Antibody variants against a Bacillales luciferase domain-containing protein

The starting design is an antibody Fv that sits against a mostly helical face of a luciferase domain-containing protein from Bacillales. All structures and binding effects described here are computed, not measured.

Target: MKQSKRDFLMEQLLLWPGVTVQPHRFGGDEFVLDGKEIGHLHGDHLVDLMLTKPVRDRVVEAGLASPHHIYPDSGWVSVYLKTTEDVKQAIELLRMNYERIEKSRKA

Starting design: VH: QVQLQQWGAGLLKPSETLSLTCAVYGGSLSGGYWSWIRQPPGKGLEWIGEIMHSGTTNYNPSLKSRVTMSVDTSKNQFSLKVSSVTAADTAVYFCARRTEELGGMDVWGKGTTVTVSS VL: QSVLTQPPSASGTPGQRVSISCSGSSSQFSAGLVWWYQQLPGTAPKLLIFFGNNRPSGVPDRFSGSKSGTSASLAISGLRSEDEADYYCAALDTSVSPWVFGTGTKVTVL

Structure prediction before any mutation:
Amino acid sequence: MKQSKRDFLMEQLLLWPGVTVQPHRFGGDEFVLDGKEIGHLHGDHLVDLMLTKPVRDRVVEAGLASPHHIYPDSGWVSVYLKTTEDVKQAIELLRMNYERIEKSRKA
Amino acid sequence: QVQLQQWGAGLLKPSETLSLTCAVYGGSLSGGYWSWIRQPPGKGLEWIGEIMHSGTTNYNPSLKSRVTMSVDTSKNQFSLKVSSVTAADTAVYFCARRTEELGGMDVWGKGTTVTVSS
Amino acid sequence: QSVLTQPPSASGTPGQRVSISCSGSSSQFSAGLVWWYQQLPGTAPKLLIFFGNNRPSGVPDRFSGSKSGTSASLAISGLRSEDEADYYCAALDTSVSPWVFGTGTKVTVL
């Protein structure tokens, strides 16, 4: 059975405790933890997520993600899902946001 | 500058529980992800797991059934327990800090040698 | 079972460039999201490289990381005797995101 990049990514993130999925305002799937967006997926080809500015700058400088086409000076980055490697890279960056949201939680 | 000091019993018999503590100086437990890594004699590094100040943990699946981590926020310390030890648990155990900014473990304790005898 | 494979050893003479590869199953790791650690004899590991090619403060620029295809590499240019150490790559397994260390490479300065 063939699995799309979208379905694989959705399956992986939904394994993470507390993650839910809702429609994104401009289409696609938004991943949420504790009322905060982890990132969102457009179709089968693009993940957008917001990193802290220092982490975003290092990730973009290292070539691990692209600056966001509308908000290039923000914490937003884009990962274009062309290969299986791109999907794993997107999941790992989304995990960083998941962990940041968890770490920022009050007890 | 954050520094880590670690301690615990270094000689155990099989079936005992390993217990190690790491104190954080120059920073708060809320400022990082707090890890334990071990290294058997002459071998490589094995990540055991990490804990956040909230008590949330992420454990190496191969060790999860025997591992417990905890935090003591009043003392700014975090701890590791490994139950039912065997000779395979003989190693140097390191505590370490991981941060979002670096993503990796940038501050390490000096290590505690743990030997499981019979 | 996730494994990051490194050559067991590498060597060079002072001033040379030495490279260490790090590879894992492409289904489980991104070669771009790799960390490198140096462990001098009898000491704790030290973070050398994060997010593929970034250096923490105090790490000299003769240490660099790169990606070639699905493999990551650490390069040491201008090799010095004090670089004789074990080197470990590290990455997150995508399924449950535990840290996985590479098998380790002993660098010898001849």

Binder residues carry H: or L: for the heavy or light chain, and target residues have no prefix. Numbering is sequential along each chain.

In the light chain, L:F50, L:F51 and L:N54 gather around R58, while L:L33 rests against L64, E92 and L93. In the heavy chain, H:Y33 and H:M52 together cover E99, E102 and K103. Salt bridges join H:E100 to R100 and H:R98 to E99, which also lies near the like charge of H:E50.

Step 1 makes L:G32->R in CDR-L1, where glycine only grazes L64, E85 and Q89. We would expect this variant to bind far more strongly than the start, and the edit is kept. The arginine lies against E85 and Q89 and forms a salt bridge with D86, while L:L33, L:T94 and H:T56 gain contacts. A long, positive side chain likely suits this acidic patch.

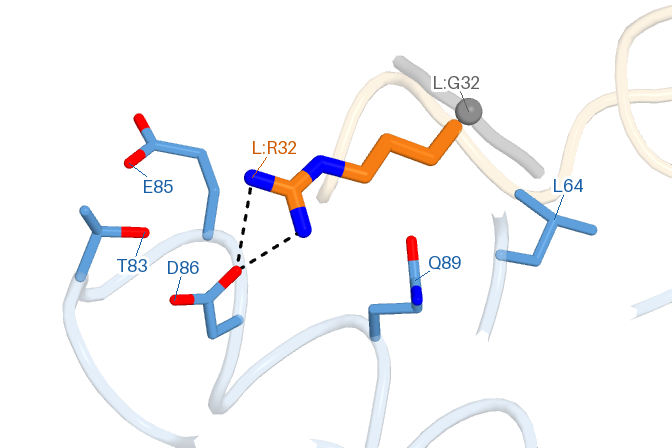
L:G32->R near E85, D86 and Q89, with the old side chain gray, the new one orange and target residues blue. Only one of the repeated predictions is pictured each time, with dashes for its possible hydrogen bonds; the discussion ignores those that don't recur across predictions.

Step 2 makes L:F51->S in CDR-L2, where the ring contacts V55, R58 and M96. The predicted consequence is a large loss of binding relative to the best design so far. Serine holds no lasting contact and the binder sits differently, suggesting that the ring's hydrophobic packing anchors the pose.

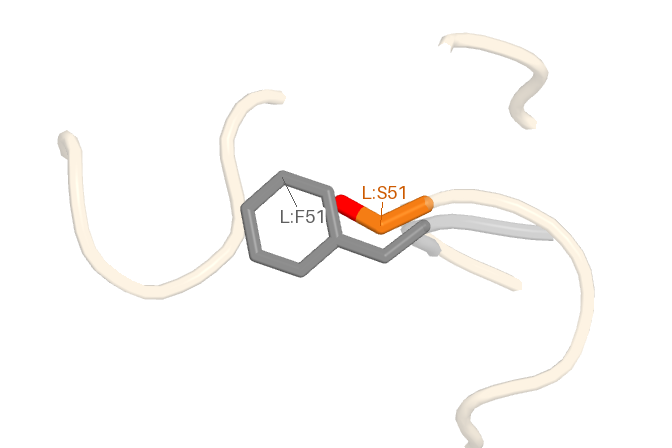
L:F51->S, with the earlier binder laid onto the new pose and no target residue near enough to draw.

Step 3 makes L:F50->E at a framework position that leans on R58. Predicted binding strength shrinks sharply. The variant cannot be placed reliably on the target, so its contacts are unknown. Although glutamate could in principle pair with arginine, the ring may be needed for packing or for supporting nearby loops.

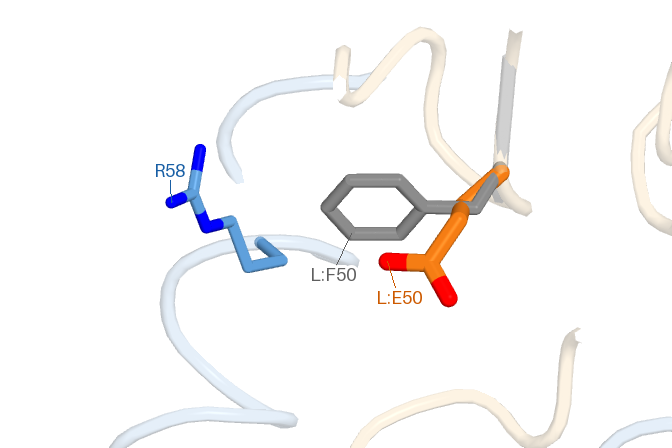
L:F50->E beside R58, with the variant laid onto the earlier design's pose.

Step 4 makes H:G31->D in CDR-H1, where glycine has no consistent target contact. We would expect stronger binding than for the best design so far, and the edit is carried forward. Aspartate only brushes K103. Charge attraction may help, but so light a contact does not fully explain the gain.

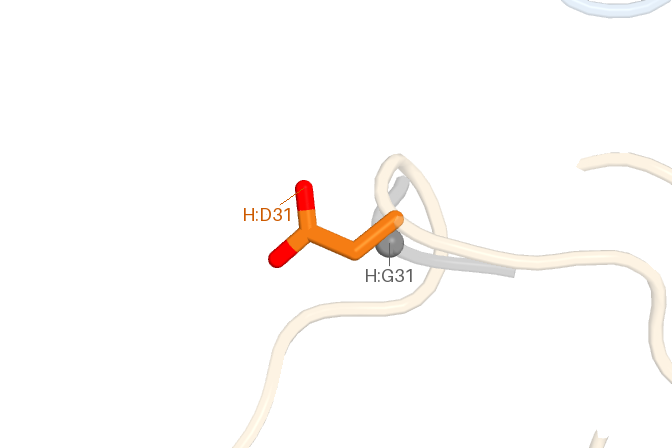
H:G31->D, with no target residue near enough to draw.

Step 5 makes H:H53->L in CDR-H2, where histidine skims K103, R105 and A107. The edit makes essentially no difference to predicted binding and is not kept. Leucine has no regular partner on the target, so the histidine's glancing contacts probably contribute little.

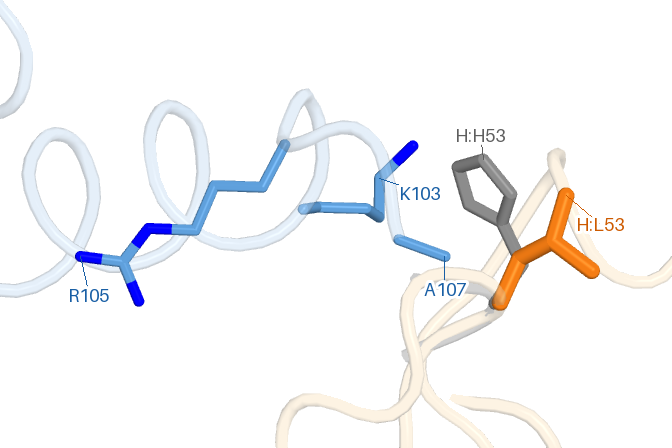
H:H53->L with K103, R105 and A107.

Step 6 makes H:M52->L in CDR-H2, where methionine lies against E102 and K103. Modelled binding strength persists at about the same level, and methionine stays. Leucine covers the same residues. H:H53 gains a hydrogen bond to the R105 backbone while the H:S30 backbone loses one to K103, changes that may offset each other.

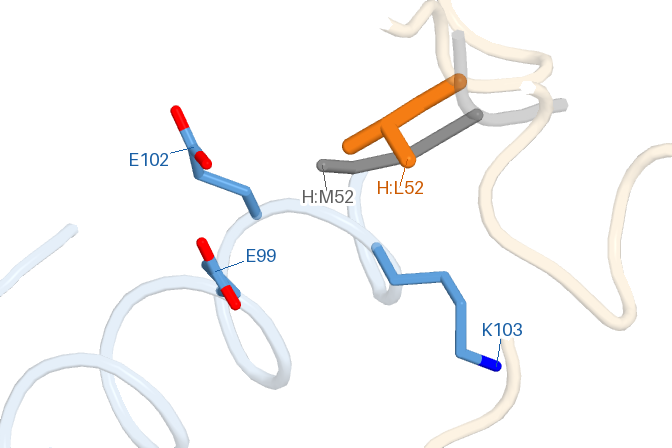
H:M52->L with E99, E102 and K103.

Step 7 makes H:N58->I in CDR-H2, where asparagine lightly touches R95 and E102. We would expect much weaker binding than for the best design so far. Isoleucine just reaches R95, and H:S54 loses its packing against R105. A branched, nonpolar group may fit poorly between charged residues, though these modest changes hardly explain the size of the drop.

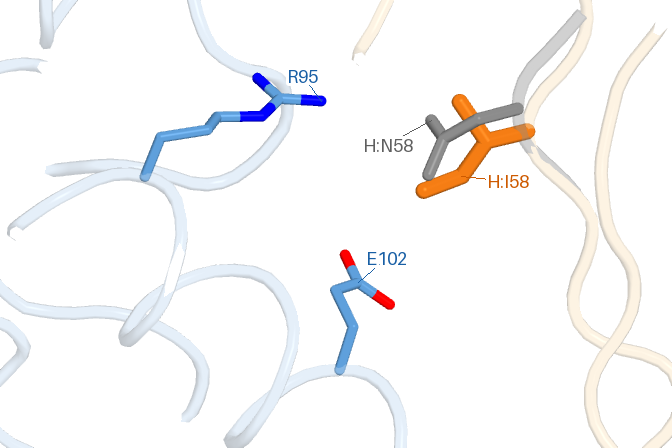
H:N58->I with R95 and E102.

Step 8 makes L:S30->Y in CDR-L1, where serine nestles against K88 and Q89 and hydrogen-bonds to E92 through both backbone and side chain. The computed result is a large loss of binding. Tyrosine keeps only the K88 contact, H:E100 switches its salt bridge from K103 to R100, and H:S30 loses its bond to K103. The ring is probably too bulky to preserve serine's close fit with E92.

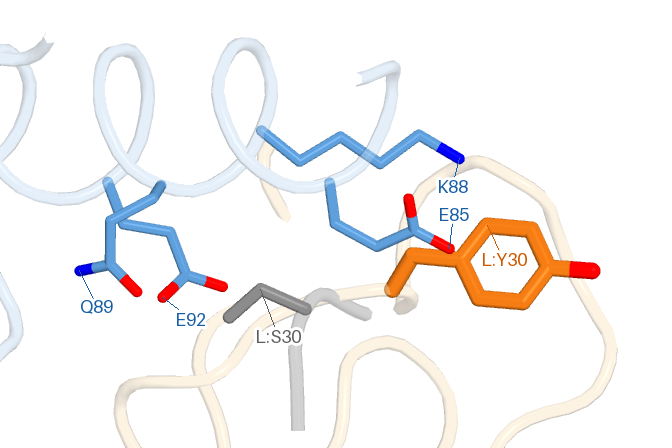
L:S30->Y among E85, K88, Q89 and E92.

Step 9 makes L:R32->E, replacing the arginine that contacts E85 and Q89 and pairs with D86. Predicted binding strength falls steeply, so arginine remains. No dependable pose emerges, but repulsion from E85 and D86 is a likely cause, consistent with arginine's advantage over glycine.

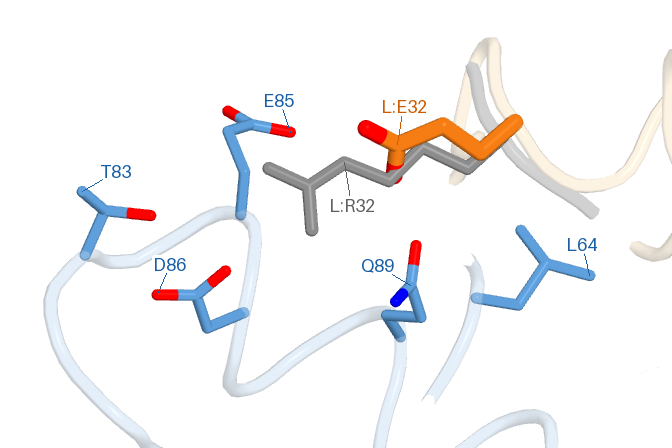
L:R32->E near E85, D86 and Q89.

Step 10 makes L:L92->F in CDR-L3, where leucine rests on E92. We would expect binding on par with the best design so far, and leucine is retained. The ring contacts M96 instead, apparently trading one packing contact for another of similar worth.

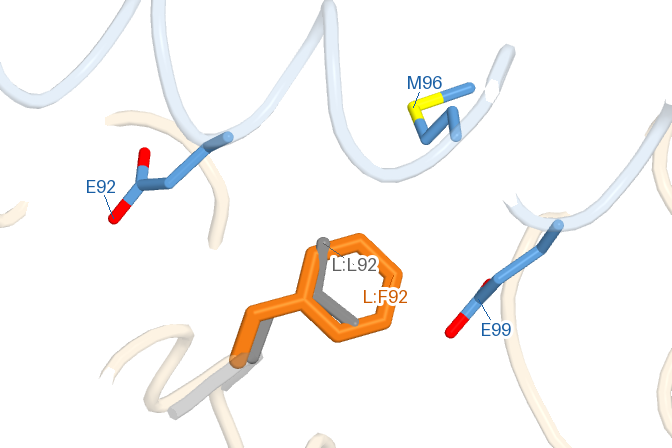
L:L92->F with E92, M96 and E99.

Step 11 makes H:E100->D in CDR-H3, where glutamate now lies against R100 and K103 and forms a salt bridge with the latter. The prediction shows little difference in binding, and the edit is set aside. Aspartate keeps the salt bridge and the R100 contact, which may be enough despite lost packing and a lost H:S30 hydrogen bond at K103.

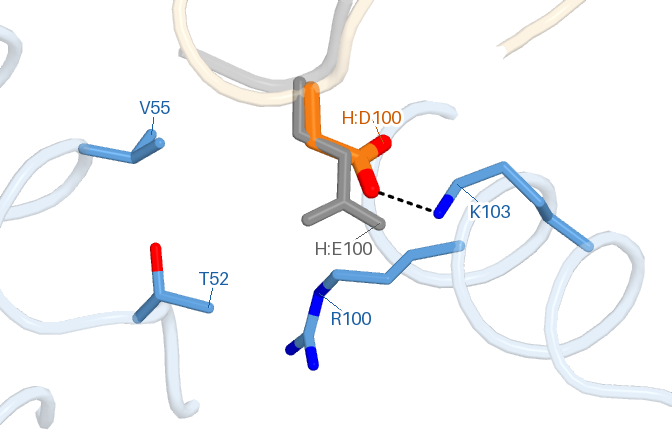
H:E100->D with T52, V55, R100 and K103.

Step 12 makes L:W99->R in CDR-L3, where tryptophan has no sustained contact with the target. Predicted binding strength grows, and the edit joins L:G32->R and H:G31->D. Arginine forms a salt bridge with E99, plausibly also easing repulsion between E99 and H:E50. H:N58 gains a hydrogen bond to R95, although packing is lost between H:E100 and K103 and between L:T94 and R95.

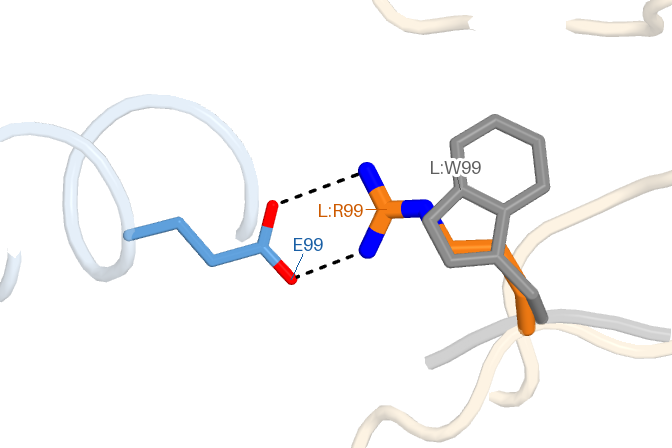
L:W99->R beside E99.

Step 13 makes L:L33->Y in CDR-L1, where leucine now sits against E92 and M96. We would expect this variant to bind far more weakly than the best design so far. Tyrosine contacts L64, Q89, E92 and L93 but leaves M96. Neighboring loop contacts rearrange, and H:N58 loses its hydrogen bonds to R95 and E102. The larger ring may gain local contacts by disturbing the wider fit.

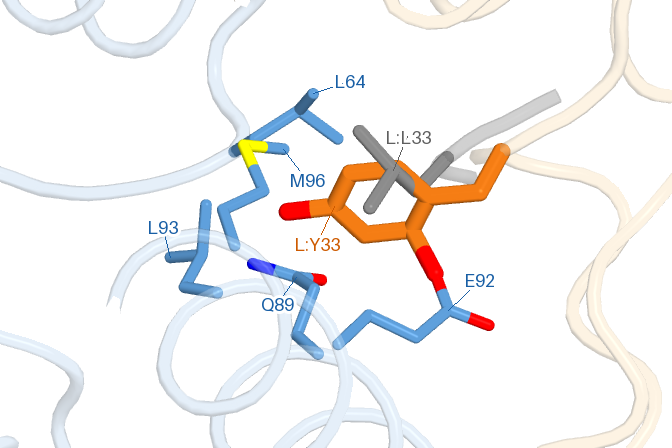
L:L33->Y among L64, Q89, E92, L93 and M96.

Step 14 makes H:M52->L again, now with L:R99 present and methionine still against E102 and K103. The predicted effect on binding is a large loss. Leucine touches the same residues, but the hydrogen bond from H:N58 to R95 disappears. That bond arrives only with L:W99->R, which may explain why the same edit is neutral in step 6.

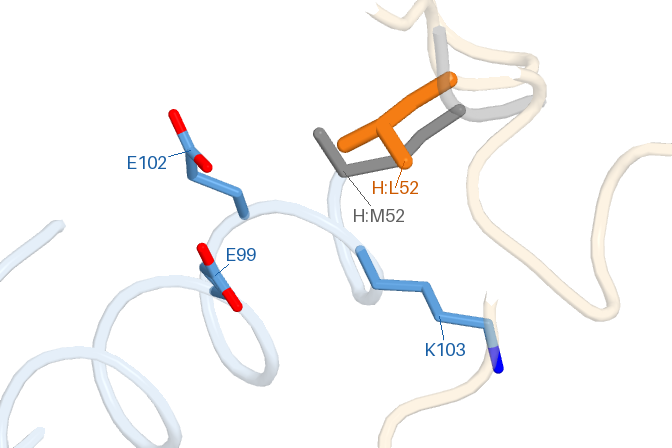
H:M52->L in the design carrying L:R99, with E99, E102 and K103.

Step 15 makes L:Q28->W in CDR-L1, where glutamine grazes F8, Q12, K88, I91 and E92. Computed binding strength holds about steady, and the edit is not adopted. Tryptophan only skims K88 and E92, suggesting a peripheral position. New hydrogen bonds from nearby loop residues to K88 and Q89 bring no evident benefit.

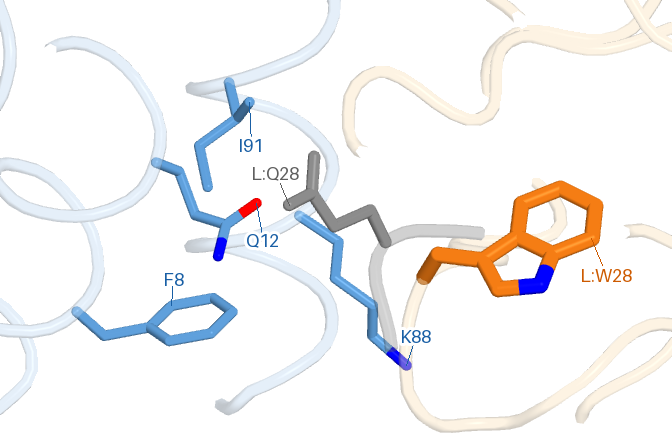
L:Q28->W with F8, Q12, K88 and I91.

The best design overall is L:G32->R/H:G31->D/L:W99->R. It is predicted to bind far more strongly than the start, and its interface is modelled with confidence.

Final design: VH: QVQLQQWGAGLLKPSETLSLTCAVYGGSLSDGYWSWIRQPPGKGLEWIGEIMHSGTTNYNPSLKSRVTMSVDTSKNQFSLKVSSVTAADTAVYFCARRTEELGGMDVWGKGTTVTVSS VL: QSVLTQPPSASGTPGQRVSISCSGSSSQFSARLVWWYQQLPGTAPKLLIFFGNNRPSGVPDRFSGSKSGTSASLAISGLRSEDEADYYCAALDTSVSPRVFGTGTKVTVL

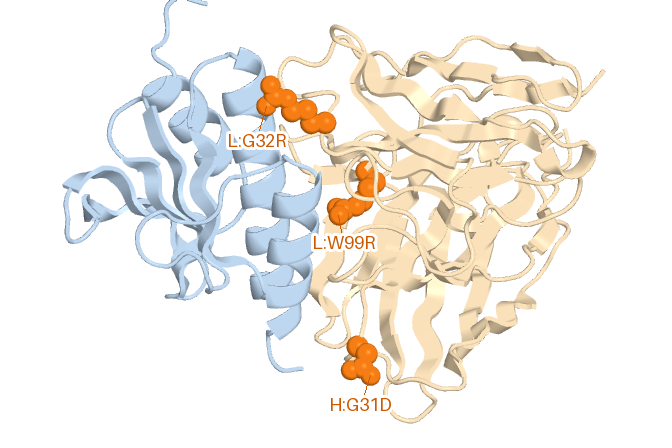
The whole final complex, with the target pale blue, the binder pale orange and side chains that differ from the start as orange spheres.

The predictions favor a binder that meets this target's acidic residues with arginine: L:R32 at D86, and L:R99 alongside H:R98 at E99. They also favor aspartate over glycine at H:31, for less clear reasons. Hydrophobic packing is best served by L:F50 and L:F51 around R58, the latter also reaching V55 and M96, by L:L33 against E92 and M96, and by flexible H:M52 over E102 and K103. Small hydrogen-bonding side chains are preferred at L:S30, facing E92, and H:N58, between R95 and E102.

The edits tried at H:H53, H:E100, L:Q28 and L:L92 change predicted binding little. The predictions argue against glutamate at L:32 or L:50, serine at L:51, bulky tyrosine at L:30 or L:33, and isoleucine at H:58. They also disfavor leucine at H:52 once L:R99 is present, so an edit tolerated in one design needs checking again in the next.